# Shaping an antibody against flagellar protein FlbD

The surface that this antibody Fv covers on flagellar protein FlbD is a stretch of β-strands with their connecting loops and the edge of a helix. It mixes acidic and basic side chains with small hydrophobic patches.

Target sequence: MIKLTRFNGSVFYLNATHIETVEATPDTVITLFNDRKYIVKDSAESVANRVQAFYQNVHPATGIPRIPDDANE

Starting design: VH: QVQLVQSGAEVKKPGASVKVSCKASGYNFLRHFIHWVRQAPGQGLEWMGYILIEIGYTNYHQNFKDRVTMTRDTSISTAYMELSRLRSDDTAVYYCARERPFRRARRILLPWGQGTTVTVSS VL: DIVMSQSPSSLSASVGDRVTITCKSSQSVLYSFYGRNGLAWYQQKPGKSPKLLIYWASTRASGVPDRFSGSGSGTDFTLTISSLQPEDFATYYCQQSVGYWTFGQGTKLEIK

Predicted starting complex, target first:
């Protein structure tokens, strides 16, 4: 679990293993493997560092599936 | 199959507002950004902003921030762009386009709506 | 804003010609986190909406002929059409998605 702050200021905890991408364009957008998206106040670098720290403190997630393009349409 | 269909052409006077609709079909409307891009006659493409449909979150380009409003009605899978205090240099074709950032840093616009011509003249 | 500068602004060419269009950004469009360039190329014909050709600087979109290729990294990018066809006469735009989204001013490709 990593701690994040939504664009409206509310705090939540997200399972780092569900994150596919973190983008800073222009908002920090976290996209999950199921295409769910979160807009957060945390910088993309900060989120990326927390994800990396999460994996360094647990065994690396192996076989996390990548959802193909258009698979969730 | 995946389709964005926009409302018809509009003629407006300076000072008026215009609201363009963009009806989506063939995909999960909630899970995507919709972008709005305009093109003045003989000119290039100008990005106006986007809306994340599921939560209604918007981010507008600074040139439009005080005049544009982007909304949606999820019950009819329709996004809207409203531009107020129109002036003659707002004459353009207005496009909606879907963003599908499915893979790392892909962030592409596919498909585009057919465009809506807005003419602002006295 | 990241400024995208295309060159040339227009060109005339014949069917069968090889054409190169360049795009330069005012700052890097490389997502260092992913090692990918947030750069796309679009084709637009008069009266039509833009059509995606290339994304990630060099990946062709589905259904795009292999005569279209993209290359480059960081700030300097190229779209190449290896053998022009009659349907390729259009305006081409590069676009970055790293900051607030911006397009190049366009390159108009005309028949000679």

Nothing here is measured: the structures are predicted, and each outcome reflects a computed rating of the interface. Every variant is compared with its parent, the best design up to that point. Residues are numbered sequentially along each chain, not by an antibody scheme.

## 1. Heavy-chain Y50F

Heavy-chain Y50, in CDR-H2, rests against target P26 and hydrogen-bonds to target D27. What happens when Y50F removes its hydroxyl?

Result: The variant scores below the parent and is set aside. It has no reliable pose, but the likely cost is the bond to target D27, which phenylalanine cannot make.

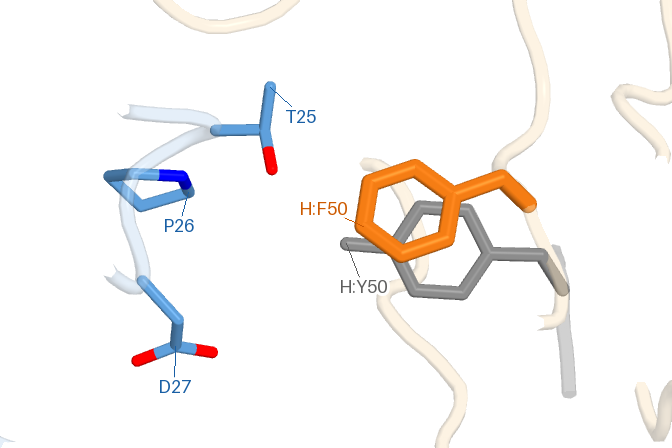
Heavy-chain Y50F, with the old side chain in gray, the new one in orange and target T25, P26 and D27 in blue. Each close-up shows one of several predicted models, with close polar atoms joined by dashes; only those that persist from model to model count as bonds in the text.

## 2. Heavy-chain Y57I

In the same loop, heavy-chain Y57 lies against target F7, D27 and I39 and hydrogen-bonds to that aspartate. How does isoleucine fare here?

Result: The change is predicted to be harmful, so tyrosine stays. The binder's placement becomes uncertain, perhaps because isoleucine offers neither a broad ring nor a hydroxyl.

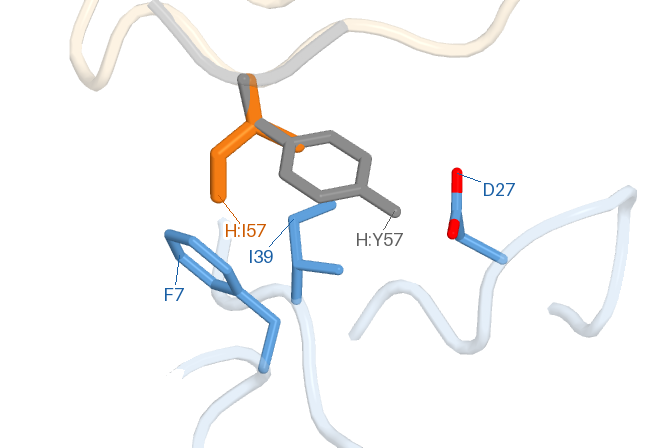
Heavy-chain Y57I overlaid on the parent's pose, with target F7, D27 and I39.

## 3. Light-chain G38Y

Light-chain G38, in CDR-L1, makes no consistent contact with the target. What follows from putting a tyrosine there?

Result: G38Y is predicted to improve binding and is carried forward. The tyrosine hydrogen-bonds to target E23 and leans on target T25. The pose shifts, bringing heavy-chain F33 against target I39, while light-chain Y31 meets target E23 and bonds to the backbone of target A24. The ring probably fills space that glycine leaves empty.

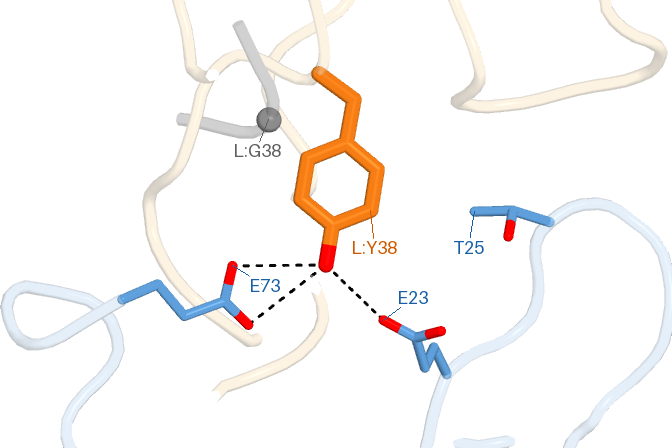
Light-chain G38Y with target E23, T25 and E73.

## 4. Heavy-chain R106S

Heavy-chain R106, in CDR-H3, has no regular partner on the target. Does shortening it to serine matter?

Result: The variant scores above the parent and replaces it. The serine hydrogen-bonds to target E23, although heavy-chain R107 stops packing against that glutamate. A short hydroxyl side chain seems better placed to reach the carboxylate than a long, flexible arginine.

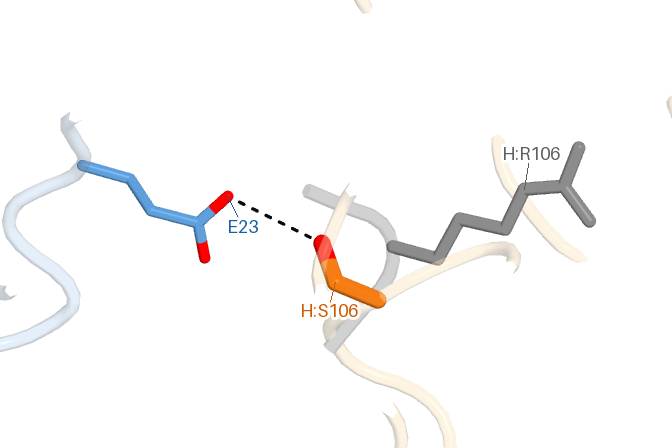
Heavy-chain R106S beside target E23.

## 5. Light-chain G99D

Light-chain G99, in CDR-L3, only grazes target T25 and P26. What does an aspartate do here?

Result: G99D is predicted to be harmless, with no clear gain, and is not kept. The aspartate also stays at the margin. Light-chain Y100 gains a backbone-to-backbone hydrogen bond with target T25 and heavy-chain R104 reaches target P68, but heavy-chain R107 loses its bond to the target T25 backbone. These effects may cancel.

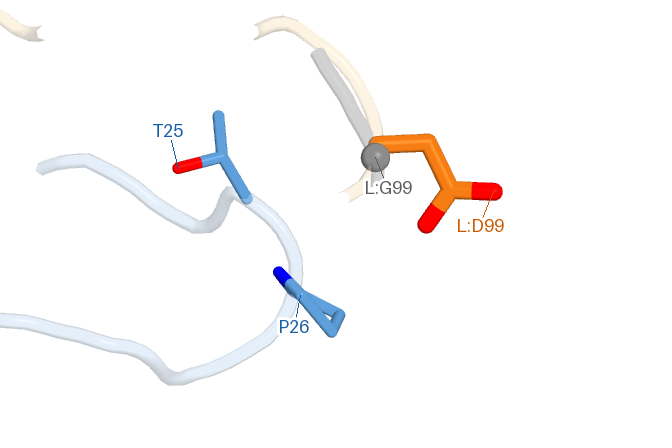
Light-chain G99D near target T25 and P26, with the parent overlaid on the new pose.

## 6. Heavy-chain R31S

Heavy-chain R31, in CDR-H1, lies against target D35 and R36, close to the latter's positive charge, and makes a backbone hydrogen bond to target K37. How does a small, neutral serine compare?

Result: R31S is predicted to be very damaging and is dropped. The backbone bond survives, but the packing disappears, and light-chain Y34 loses touch with target V22. The lost surface apparently outweighs any relief from charge repulsion.

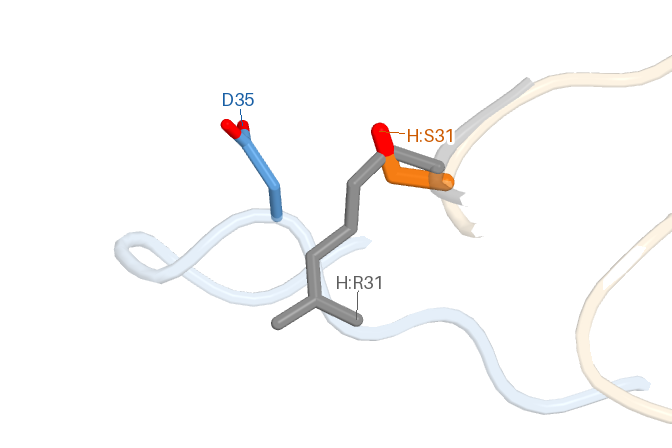
Heavy-chain R31S near target D35, with the parent overlaid on the new pose.

## 7. Heavy-chain I55Y and Y57A, light-chain V98L

In CDR-H2, heavy-chain I55 touches target F7, while heavy-chain Y57 covers target F7, D27 and I39. Light-chain V98, in CDR-L3, brushes target A24 and T25. What if they become tyrosine, alanine and leucine, respectively?

Result: The combination scores far below the parent and is discarded, with no dependable pose. Losing the heavy-chain Y57 ring and hydroxyl is a plausible cause, given variant 2, but the three effects cannot be separated.

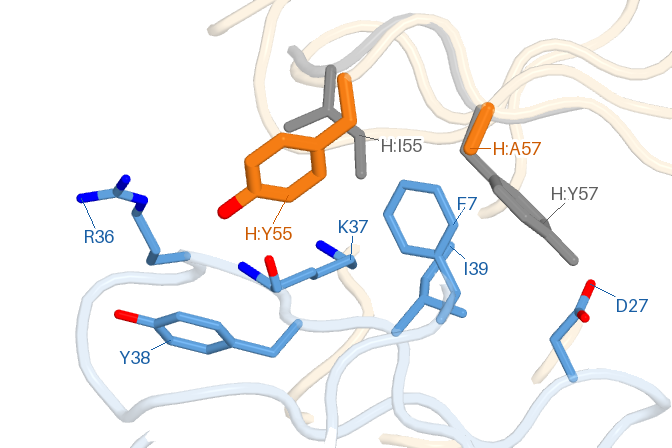
Heavy-chain Y57A and I55Y overlaid on the parent's pose, with target F7, D27 and R36 through I39.

## 8. Heavy-chain E54W

Heavy-chain E54, in CDR-H2, forms a salt bridge with target R36. What comes of offering that arginine a tryptophan ring instead?

Result: E54W is predicted to destabilize the complex severely, so glutamate remains. No clear pose emerges. Tryptophan can stack on arginine, but here the lost charge pair, the added bulk or both probably count for more.

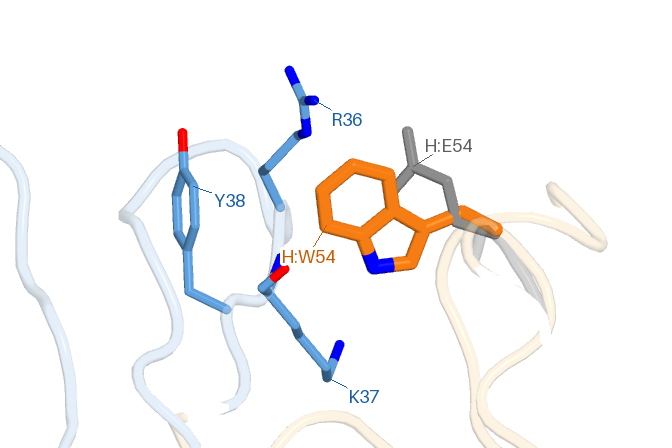
Heavy-chain E54W overlaid on the parent's pose, with target R36, K37 and Y38.

## 9. Heavy-chain R31Y

Heavy-chain R31 still rests on target D35 and the like-charged target R36. How does a large, neutral tyrosine fare?

Result: R31Y is predicted to be tolerated, about level with the parent, which stays. Tyrosine preserves the packing and the backbone bond to target K37, and heavy-chain R107 again presses against target E23. Set beside serine, this suggests that size matters more here than positive charge.

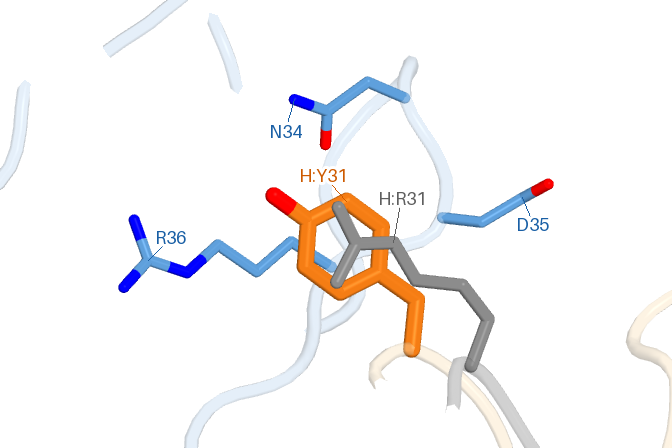
Heavy-chain R31Y with target N34, D35 and R36.

## 10. Light-chain V98D

Light-chain V98 makes only glancing contact with target A24 and T25. What is the effect of an aspartate at this spot?

Result: The change is predicted to impair binding greatly and is not kept. The pose is unreliable, and valine's faint contacts do not explain so large a loss. A charge here might be poorly solvated or might disturb CDR-L3.

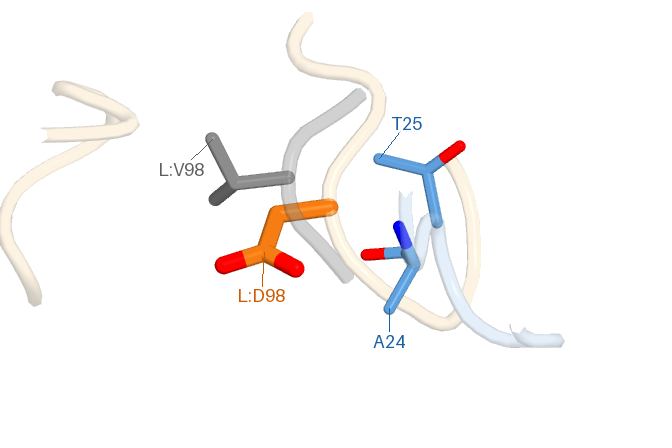
Light-chain V98D overlaid on the parent's pose, with target A24 and T25.

## 11. Heavy-chain Y50L, light-chain V98T and Y100I

Heavy-chain Y50 and light-chain Y100, in CDR-L3, both lie against target P26, and the former bonds to target D27. Light-chain V98 skims target A24 and T25. What if both rings become aliphatic and the valine becomes threonine?

Result: Together the changes are predicted to be very harmful, and the parent stands. The binder cannot be placed with confidence. Proline often packs well against aromatic rings, so their loss may contribute, though no single change can be blamed.

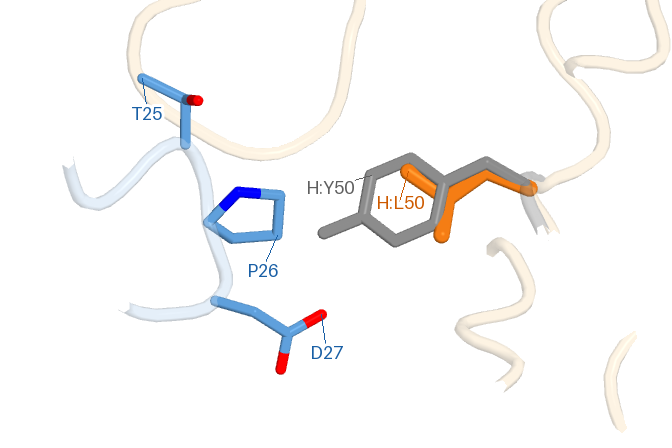
Heavy-chain Y50L overlaid on the parent's pose, with target T25, P26 and D27.

## 12. Heavy-chain Y50F

The parent now carries light-chain G38Y and heavy-chain R106S, and heavy-chain Y50 still touches target P26 and bonds to target D27. How does Y50F fare in this setting?

Result: It scores far below the parent, again without a trustworthy pose, and is dropped. The added bonds to target E23 apparently cannot make up for the missing hydroxyl.

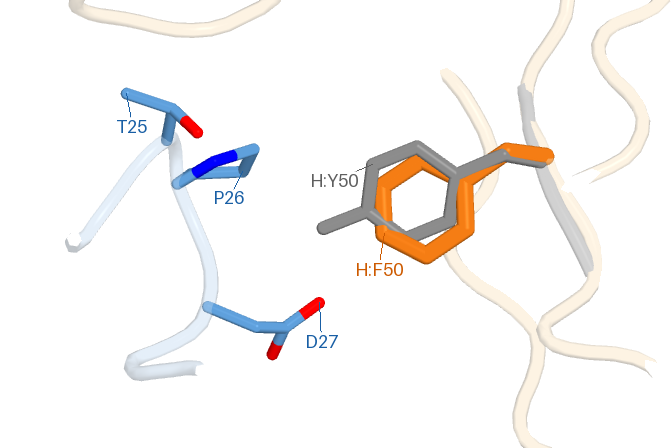
Heavy-chain Y50F overlaid on the parent's pose, with target T25, P26 and D27.

## 13. Heavy-chain R103W

Heavy-chain R103, in CDR-H3, lies alongside target E20. What does tryptophan do in its place?

Result: R103W is predicted to be highly damaging, so arginine is retained. The pose is uncertain, but a flexible, positive side chain probably suits this acidic neighbour better than a bulky, neutral ring.

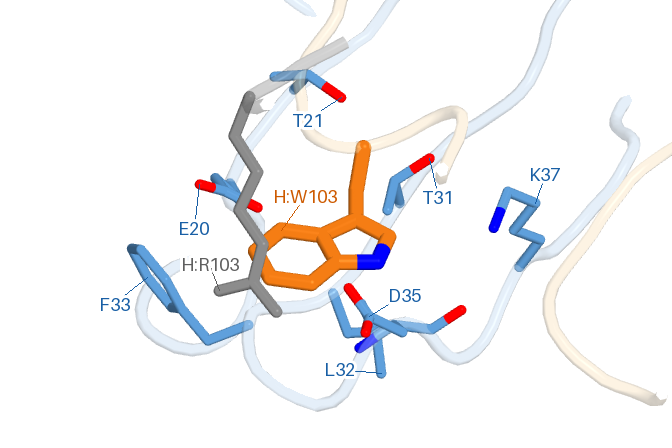
Heavy-chain R103W overlaid on the parent's pose, with target residues including E20, T21, T31 and D35.

## 14. Heavy-chain Y57H and R107Y, light-chain G99I

Heavy-chain Y57 contacts target F7, D27 and I39. Heavy-chain R107, in CDR-H3, forms a salt bridge with target E23 and both touches and hydrogen-bonds to target T25. Light-chain G99 grazes target T25 and P26. How do histidine, tyrosine and isoleucine serve in these places?

Result: The set is predicted to destabilize the complex greatly and is discarded. With no reliable pose and three simultaneous changes, the cause stays open, though weakened bonding to target E23 and D27 is plausible.

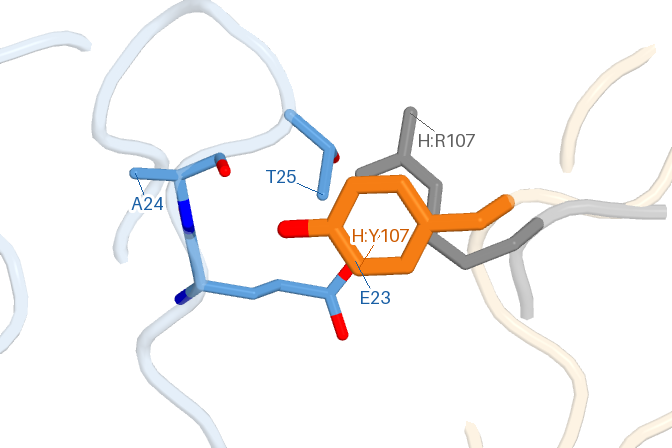
Heavy-chain R107Y overlaid on the parent's pose, with target E23, A24 and T25.

## 15. Heavy-chain F102P, light-chain F33L and G99D

Heavy-chain F102, in CDR-H3, has no lasting target contact. Light-chain F33, in CDR-L1, touches A48 on the target's helix, and light-chain G99 brushes target T25 and P26. What happens with proline, leucine and aspartate, respectively?

Result: The trio is predicted to be advantageous, and all three changes enter the parent. The pose shifts and the leucine meets target A44 and A48, while the proline finds no regular partner and the aspartate stays marginal. Light-chain Y31 and Y100 gain bonds to the backbones of target V22 and T25, respectively. Heavy-chain R107 gains packing against target E23 but loses its bond to the target T25 backbone.

Leucine may fit the helix better and proline may stiffen the loop, but neither is tested alone, and G99D by itself is about neutral.

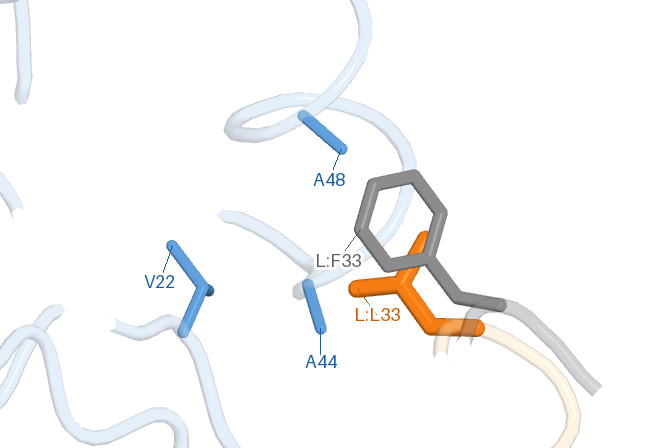
Light-chain F33L with target V22, A44 and A48.

## 16. Heavy-chain R31Y

In this parent, heavy-chain R31 keeps its contacts with target D35 and R36 and its backbone bond to target K37. What does tyrosine do now?

Result: R31Y is predicted to be helpful and is kept. The ring retains those contacts, extends to target N34 and removes the like-charge pairing, while heavy-chain R103 gains a salt bridge with target E20. Because the same change is neutral in variant 9, its benefit probably depends on the shifted pose.

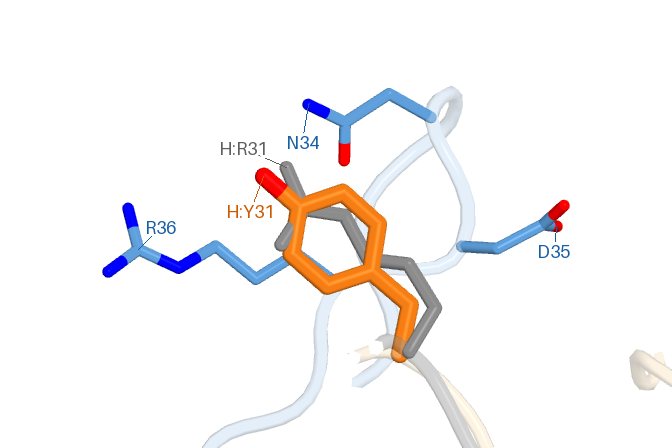
Heavy-chain R31Y with target N34, D35 and R36.

## The best design

Variant 16 is the best of the series and scores far above the start. It carries heavy-chain R31Y, F102P and R106S with light-chain F33L, G38Y and G99D.

Final design: VH: QVQLVQSGAEVKKPGASVKVSCKASGYNFLYHFIHWVRQAPGQGLEWMGYILIEIGYTNYHQNFKDRVTMTRDTSISTAYMELSRLRSDDTAVYYCARERPPRRASRILLPWGQGTTVTVSS VL: DIVMSQSPSSLSASVGDRVTITCKSSQSVLYSLYGRNYLAWYQQKPGKSPKLLIYWASTRASGVPDRFSGSGSGTDFTLTISSLQPEDFATYYCQQSVDYWTFGQGTKLEIK

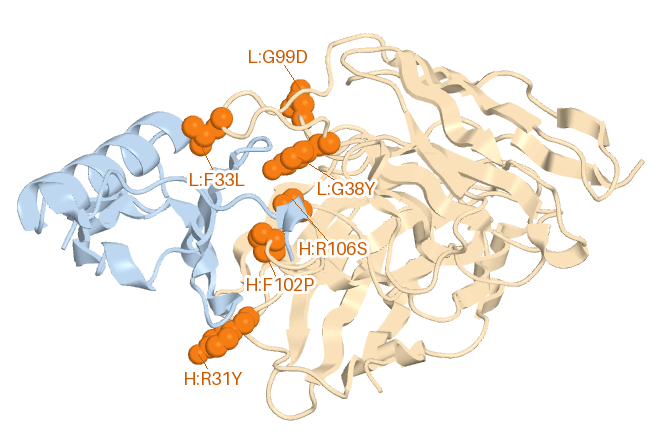
The final complex, with the target in pale blue, the binder in pale orange and side chains that differ from the start as orange spheres.

## What FlbD wants from a binder

Around target D27, the predictions favor tyrosines at heavy-chain 50 and 57, which hydrogen-bond to it alongside heavy-chain N59. The neighbouring hydrophobic patch of target F7, V29 and I39 is covered by heavy-chain F33, L52, I55 and Y57.

Around target E23 and T25, they favor hydrogen-bond donors: light-chain Y38 and heavy-chain S106 and R107. Light-chain Y31, Y34 and Y100 bond to the nearby target backbone, and light-chain L33 supplies a nonpolar contact with the helix.

Elsewhere they favor complementary charges, with heavy-chain E54 facing target R36 and heavy-chain R103 facing target E20. Heavy-chain 31 does best with a large side chain, tyrosine matching or beating arginine depending on the parent.

The predictions argue against removing the CDR-H2 tyrosine hydroxyls, shrinking heavy-chain 31 to serine, replacing either charged partner with tryptophan, or putting aspartate at light-chain 98. Positions with no consistent contact can offer room for gains, but faint contact does not make a position safe to change.